Editing a nanobody against a Micromonosporaceae flavin reductase

The target was a flavin reductase from Micromonosporaceae, possibly just one domain of it, and the binder was a 126-residue nanobody. All structures and binding effects described here were predicted by computer, and none was measured in a laboratory.

Target sequence: MTAHVPVRPSWACAACAEDWPCDVRRAELAAEPRTSVMVFLAGHFGEAVGDLPAVPVGELYRRFLGGSSTAPARDNAKPWRRR

Starting nanobody: QVQLVESGGGLVQAGGSLRLSCAASGRTDGLRSMGWFRQAQGKEREFVATIWLLSGRTYYTNSVKGRFTISRDDATNTVYLQMNSLKPEDTAIYYCAASYTARSSYYGRQEEFYYWGQGTQVTVSS

Predicted structure:
Amino acid sequence: MTAHVPVRPSWACAACAEDWPCDVRRAELAAEPRTSVMVFLAGHFGEAVGDLPAVPVGELYRRFLGGSSTAPARDNAKPWRRR
Amino acid sequence: QVQLVESGGGLVQAGGSLRLSCAASGRTDGLRSMGWFRQAQGKEREFVATIWLLSGRTYYTNSVKGRFTISRDDATNTVYLQMNSLKPEDTAIYYCAASYTARSSYYGRQEEFYYWGQGTQVTVSS
């Protein structure tokens, strides 16, 4: 059994070969405090920018930190002031 | 930044075969997946197949499983779609697409594909 950690410099997941953070890792992180997760992923975003110069920085931002790609933040289907 | 050029389309009888090619050029070293979508007249573009460029893992829409094979020449930036046992319902414009992502939860979502070829027509006569 292999942990869901990134393989550098490709940033593929060691266990499942998906882009890291993979779906399994994202589910694990969802159970942790949001601010801790953001700091953790921001550090890895910085490393990934250095490792992956051919990938647009905006795509890497979306991948590690992007609420818009995980967001349907707008799929917070509550009234405007709730989400 | 990335250019995709399809080839290999044409007219074929039902039961026949075609092989599509997609050559990628430009700044390709960040790409993580390439694939094929198709659009029949009057219908929305739909996912056909994708290959993950690092692992070689492949995914197919159900209607083509067992008949179509996506493959890649790992020495070139060329992806192939071998289409066997073609049916009239396979008639469509086939588009090559490339993405910076390889995720099992959304491998067939066209929004994740950043670069698109011009398309190649495949027509299967009955």
């Amino acid at each position: 059994m292999t942990a869901h950690v990134p393989v550098r410099p490709s940033w593929a997941c060691a266990a499942c070969a998906e882009d890291w953070p993979c779906d399994v890792r994202r589910a694990e992180l969802a159970a942790e405090p949001r601010t801790s997760v953001m700091v953790f992923l921001a550090g890895h975003f910085g490393e990934a920018v250095g490792d992956l110069p051919a990938v647009p920085v905006g795509e890497l931002y979306r991948r590690f930190l992007g609420g818009s790609s995980t967001a349907p933040a707008r799929d917070n289907a509550k009234p405007w002031r709730r989400r | 930044q990335v250019q995709l050029v399809e080839s290999g389309g044409g007219l074929v009888q039902a039961g026949g075969s075609l092989r599509l090619s997609c050559a990628a050029s430009g700044r390709t070293d960040g790409l993580r997946s390439m694939g094929w979508f198709r659009q029949a007249q009057g219908k929305e573009r739909e996912f056909v197949a994708t290959i993950w460029l690092l692992s070689g893992r492949t995914y197919y829409t159900n209607s083509v499983k067992g008949r179509f094979t996506i493959s890649r020449d790992d020495a070139t930036n060329t992806v192939y779609l071998q289409m066997n046992s073609l049916k009239p319902e396979d008639t469509a414009i086939y588009y090559c697409a490339a993405s910076y992502t390889a995720r099992s939860s959304y491998y067939g979502r066209q929004e994740e594909f950043y670069y698109w070829g011009q398309g190649t027509q495949v027509t299967v006569s009955s």

Residues are numbered sequentially along each chain, without an antibody numbering scheme. The starting design made most of its contacts through CDR3, the third binding loop. Its stretch from Ala102 to Ser105 met the target's Glu18, Asp19 and Asp23 through hydrogen bonds and salt bridges. Tyr100, Glu112 and Tyr114 reached a second target patch, from Val55 to Arg62. CDR1 touched the target near Ser10 and Ala54, and CDR2 near Cys16 and Glu18.

Candidate 1 changed CDR1 arginine 27 to alanine. The arginine had hydrogen-bonded to the backbone of the target's Pro53 and rested against Ala54. Predicted binding was essentially unchanged, and the edit was not kept. Alanine made no lasting contact, but the binder shifted and its Ser104 gained a backbone hydrogen bond to target Glu18, perhaps offsetting the loss.

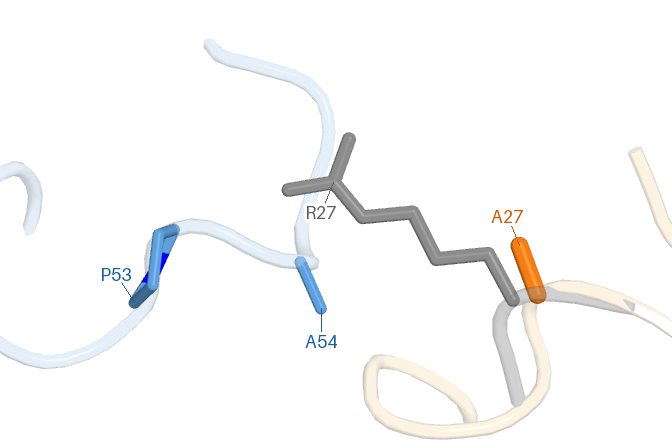
Arginine 27 to alanine beside target Pro53 and Ala54, with the old side chain gray, the new one orange and target residues blue. In every panel, a dashed line is a polar contact in that particular model; some don't hold up in repeat predictions, and the text doesn't count them.

Candidate 2 changed CDR1 aspartate 29 to serine, where the aspartate had only grazed target Ala54. The modelled interaction got weaker. Serine grazed the same residue, but the binder moved. Its Arg32 traded a hydrogen bond with target Ser10 for a salt bridge with Asp19, and its Glu112 lost a salt bridge with target Arg62. The cost was probably indirect.

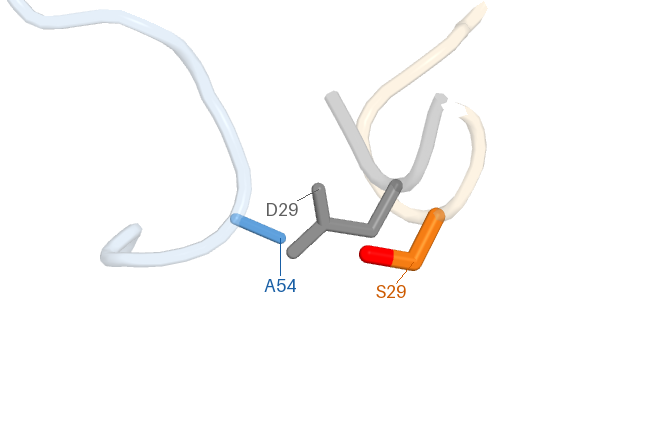
Aspartate 29 to serine near target Ala54.

Candidate 3 changed glycine 30 to serine, at a CDR1 position lightly touching target Ala54 and Val55. This was predicted to impair binding. Serine settled against Ala54, and the shifted binder gained other contacts while its Arg27 lost the bond to Pro53. The contacts do not clearly explain the result, though glycine's flexibility may have suited the loop.

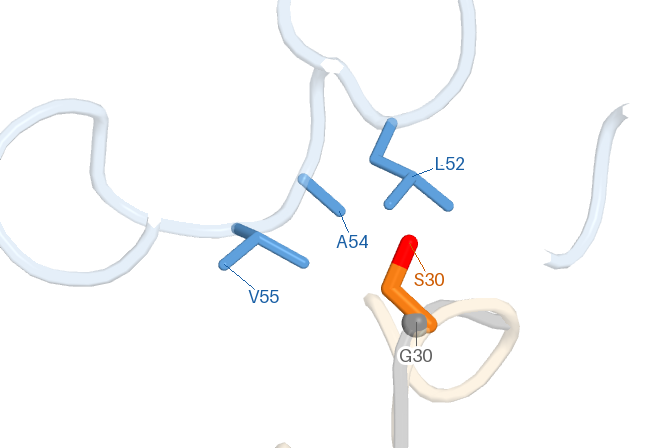
Glycine 30 to serine near target Leu52, Ala54 and Val55.

Candidate 4 changed CDR3 arginine 103 to tryptophan. The arginine had formed salt bridges with target Glu18 and Asp23 and lain against Asp19 and the like-charged Arg26. The modelled interaction became much weaker, with no reliable binding arrangement. A bulky, neutral ring cannot form salt bridges, so this acidic patch probably needed the positive charge.

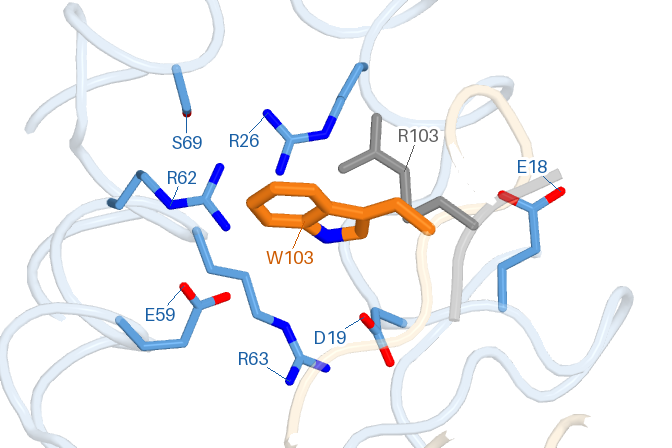
Arginine 103 to tryptophan, with target residues including Glu18, Asp19 and Arg26.

Candidate 5 combined arginine 27 to tyrosine with aspartate 29 to tyrosine. The old residues had both touched target Ala54, and Arg27 had also bonded to Pro53. Together the edits were predicted to impair binding severely, and the binder's placement became uncertain. Since alanine had been tolerated at 27, added bulk seems a likelier cause than losing the arginine.

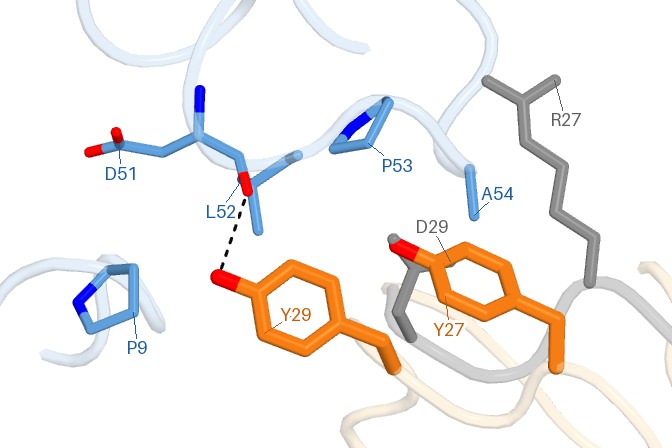
Arginine 27 to tyrosine and aspartate 29 to tyrosine near target Pro53 and Ala54.

Candidate 6 paired arginine 32 to histidine in CDR1 with tyrosine 114 to serine in CDR3. Arg32 had hydrogen-bonded to the target's Ser10 backbone, and Tyr114 had leaned on Glu59. A far weaker modelled interaction followed, without a dependable pose. Both replacements were shorter and may have fallen short of their partners, but either could be responsible.

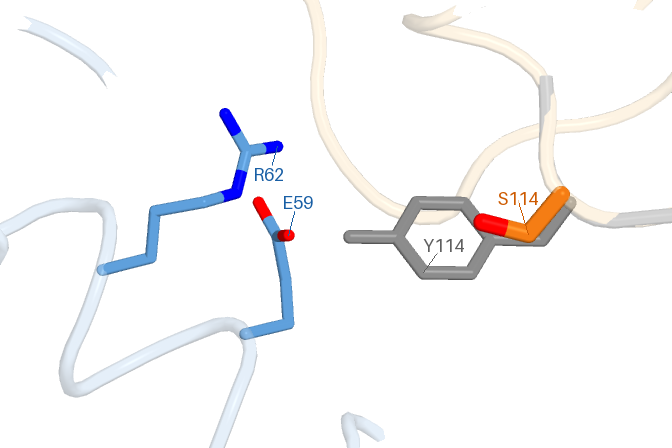
Tyrosine 114 to serine near target Glu59 and Arg62.

Candidate 7 made two CDR3 edits, tyrosine 100 to leucine and alanine 102 to leucine. Tyr100 had covered target Val55 and Pro56, while Ala102 had hydrogen-bonded to Asp19 through its backbone. The pair was predicted to impair binding greatly, leaving no trustworthy complex. Leucine may have replaced the flat ring poorly at 100, crowded the backbone bonds at 102, or both.

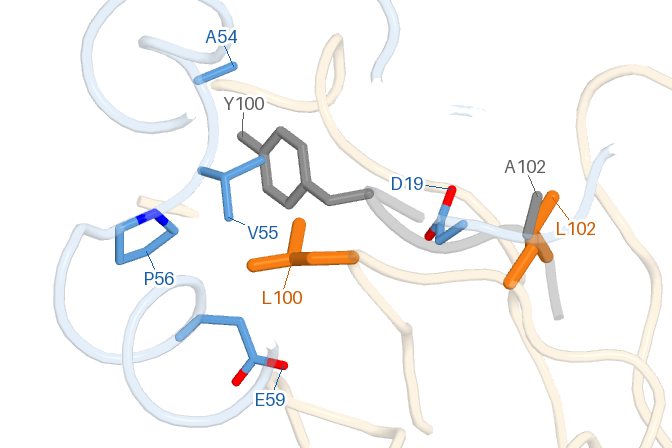
Tyrosine 100 to leucine and alanine 102 to leucine, with target Asp19, Val55 and Pro56.

Candidate 8 joined arginine 27 to tryptophan with CDR2 serine 55 to methionine. Arg27 had contacted target Pro53 and Ala54, and Ser55 had brushed Ala17. The modelled interaction weakened sharply, and no convincing pose emerged. An aromatic ring at 27 may again have been awkward, although the longer methionine could equally have interfered.

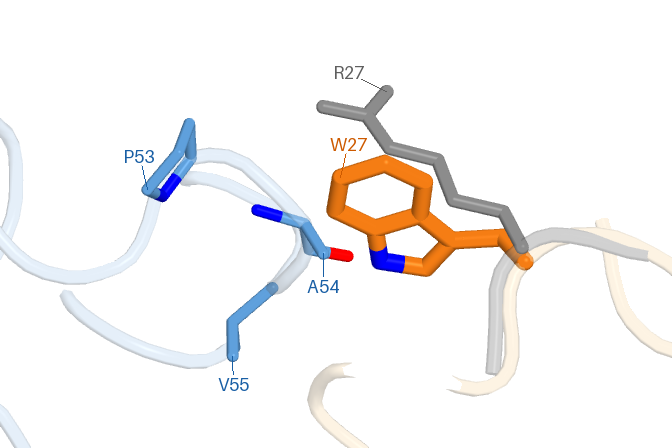
Arginine 27 to tryptophan beside target Pro53, Ala54 and Val55.

Candidate 9 changed CDR3 serine 105 to arginine, replacing a hydrogen-bond partner of target Asp23. The edit was predicted to improve binding, and this became the best design so far. The binder shifted, with the arginine only skimming target Asp23 and Arg83. Extra positive charge near the acidic patch may have helped, though no new salt bridge appeared.

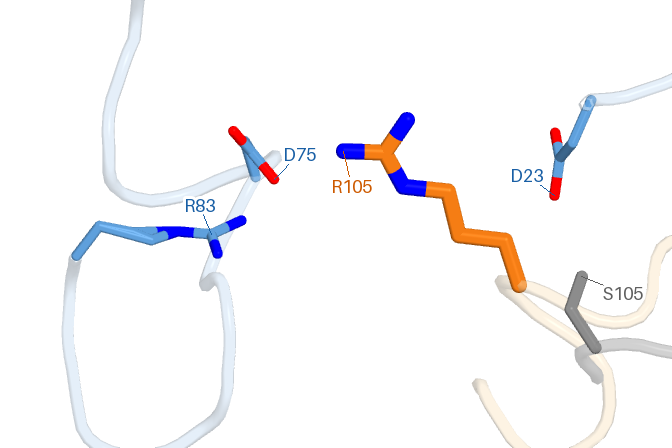
Serine 105 to arginine among target Asp23, Asp75 and Arg83.

Candidate 10, built on candidate 9, changed tryptophan 52 to leucine and leucine 54 to lysine in CDR2. Trp52 had rested on target Glu18, and Leu54 had grazed Ser10 and Ala12. The modelled interaction was much weaker, and the pose uncertain. Losing the aromatic ring or adding a long, charged side chain could each account for this.

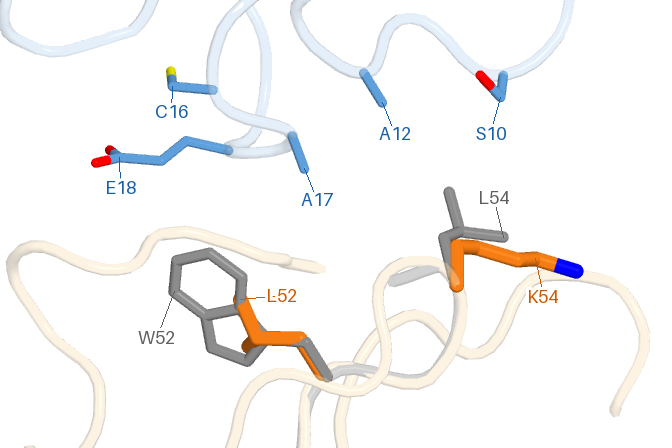
Tryptophan 52 to leucine and leucine 54 to lysine near target Ser10, Ala12 and Glu18.

Candidate 11 changed alanine 102 to valine, at the residue whose backbone bonded to target Asp19. This alone was predicted to impair binding heavily, and the binder found no reliable position. Backbone hydrogen bonds require a close approach, which branched valine, like leucine earlier, probably obstructed.

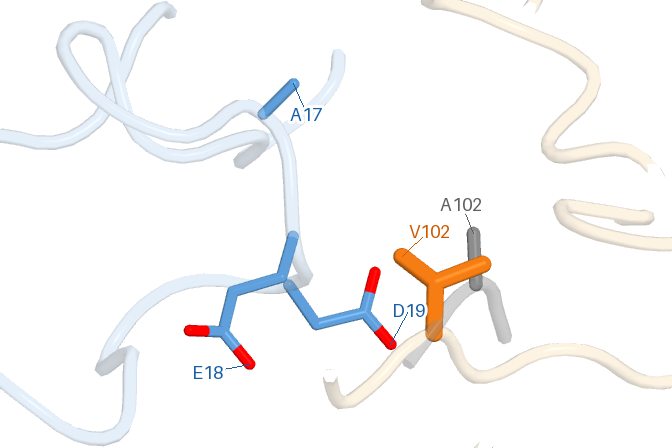
Alanine 102 to valine beside target Ala17, Glu18 and Asp19.

Candidate 12 combined tryptophan 52 to isoleucine with CDR3 glycine 108 to aspartate. Trp52 had lain against target Glu18, whereas Gly108 had no consistent contact. The modelled interaction got far weaker, with no credible pose. Position 52 had again lost its ring, but replacing a flexible glycine with an acid might also have disturbed CDR3.

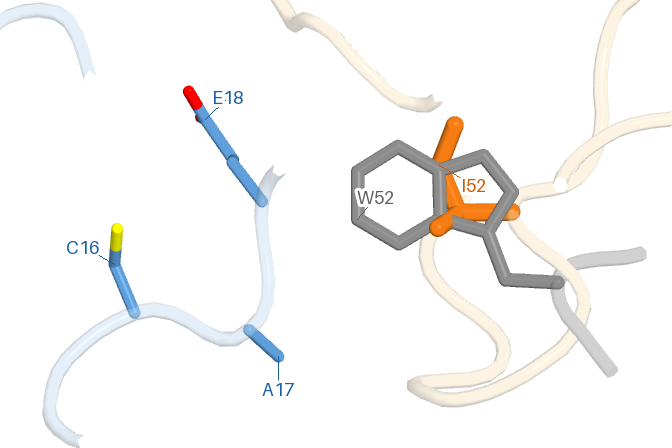
Tryptophan 52 to isoleucine near target Cys16, Ala17 and Glu18.

Candidate 13 changed tyrosine 100 to threonine and serine 104 to asparagine. Tyr100 had sat on target Val55 and Pro56, and Ser104 had hydrogen-bonded to Glu18. These edits were predicted to impair binding markedly, and the arrangement became unreliable. Threonine offers less nonpolar surface, and asparagine may have been too long for the serine's bond. Their effects could not be separated.

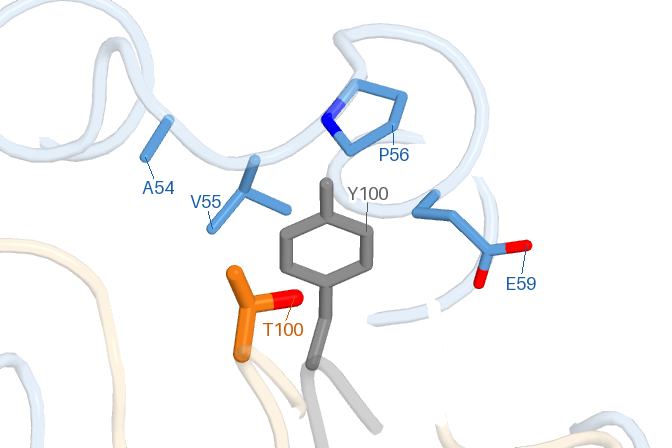
Tyrosine 100 to threonine near target Val55, Pro56 and Glu59.

Candidate 14 changed glutamate 112 to tyrosine and tyrosine 114 to asparagine. Glu112 had formed a salt bridge with target Arg62, and Tyr114 by now touched both Pro56 and Glu59. The modelled interaction got stronger, so both edits joined Arg105 in the best design so far. In the shifted pose, Tyr112 lay against target Ala73 and Asn114 hydrogen-bonded to Glu59. Together, new nonpolar contact and an amide suited to a carboxylate may have outweighed the lost salt bridge.

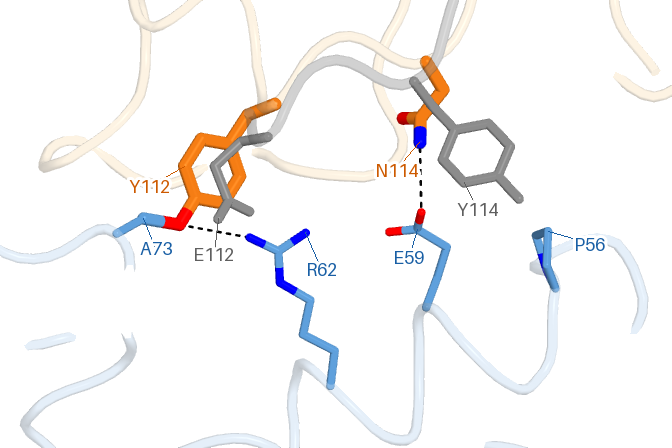
Glutamate 112 to tyrosine and tyrosine 114 to asparagine, with target Glu59, Arg62 and Ala73.

Candidate 15, built on candidate 14, changed tryptophan 52 to phenylalanine and leucine 54 to glycine. Trp52 had pressed on target Glu18, and Leu54 had brushed Ser10 and Ala12. The pair was predicted to improve binding and was carried forward. Phe52 only grazed Glu18, and Gly54 made no steady contact. Binder Arg57 lost its bond to target Cys16, but Arg32 bonded to the target's Ala17 backbone and Tyr112 reached Pro72. A slimmer CDR2 that kept an aromatic ring may have let the binder reseat.

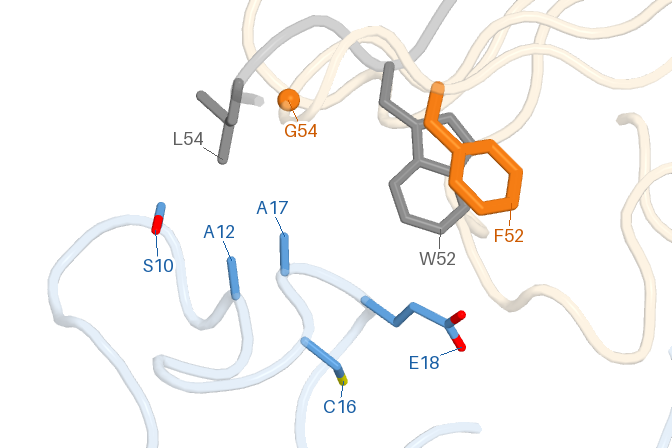
Tryptophan 52 to phenylalanine and leucine 54 to glycine near target Ser10, Ala12 and Glu18.

Candidate 16 changed CDR3 tyrosine 106 to arginine, where the tyrosine had made faint contact with target Ser69. The modelled interaction became far weaker. Arginine held no steady contact, and so small a loss hardly explains the result. The tyrosine may have supported the loop's shape.

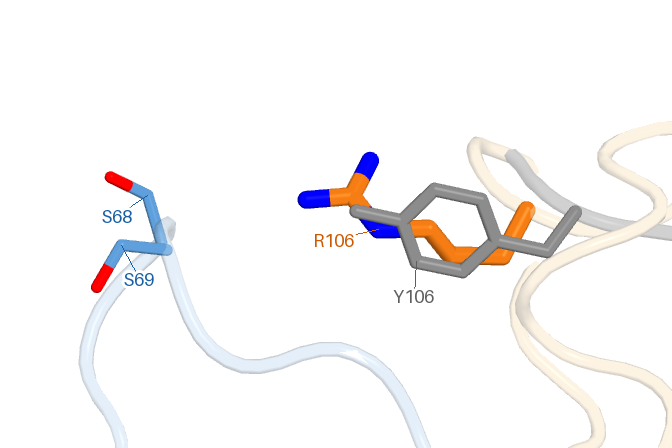
Tyrosine 106 to arginine near target Ser68 and Ser69.

The overall best was candidate 15, carrying Phe52, Gly54, Arg105, Tyr112 and Asn114. It was predicted to bind far better than the starting design, with a confidently modelled interface.

Final nanobody: QVQLVESGGGLVQAGGSLRLSCAASGRTDGLRSMGWFRQAQGKEREFVATIFLGSGRTYYTNSVKGRFTISRDDATNTVYLQMNSLKPEDTAIYYCAASYTARSRYYGRQEYFNYWGQGTQVTVSS

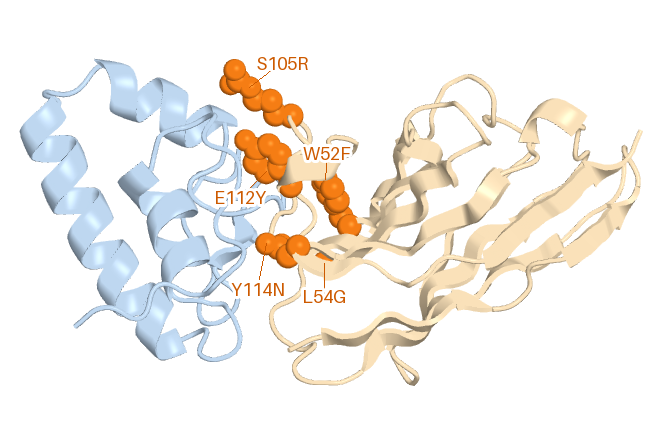
The whole final complex, with the target pale blue, the binder pale orange and side chains that differ from the start as orange spheres.

The predictions favor a binder anchored on the target's acidic Glu18, Asp19 and Asp23. That means a small residue at binder position 102 for backbone bonding and a positive charge at 103. In the final design, Arg103 paired with Asp23, Arg32 paired with Asp19, and Ser104 bonded to Glu18. Arginine was also favored at 105.

Beyond that patch, the favored design placed aromatic rings on the target's Val55 and Pro56 (binder Tyr100) and Thr70 to Pro72 (binder Tyr112), with a hydrogen-bond donor at 114 for Glu59. It also had a compact CDR2 with a ring at 52. These preferences are less certain because they came from paired edits.

The predictions argue against branched residues at 102, tryptophan at 103, arginine at 106 and serine at 29 or 30. More tentatively, they disfavor aromatic bulk at 27 and removing the rings at 52 or 100.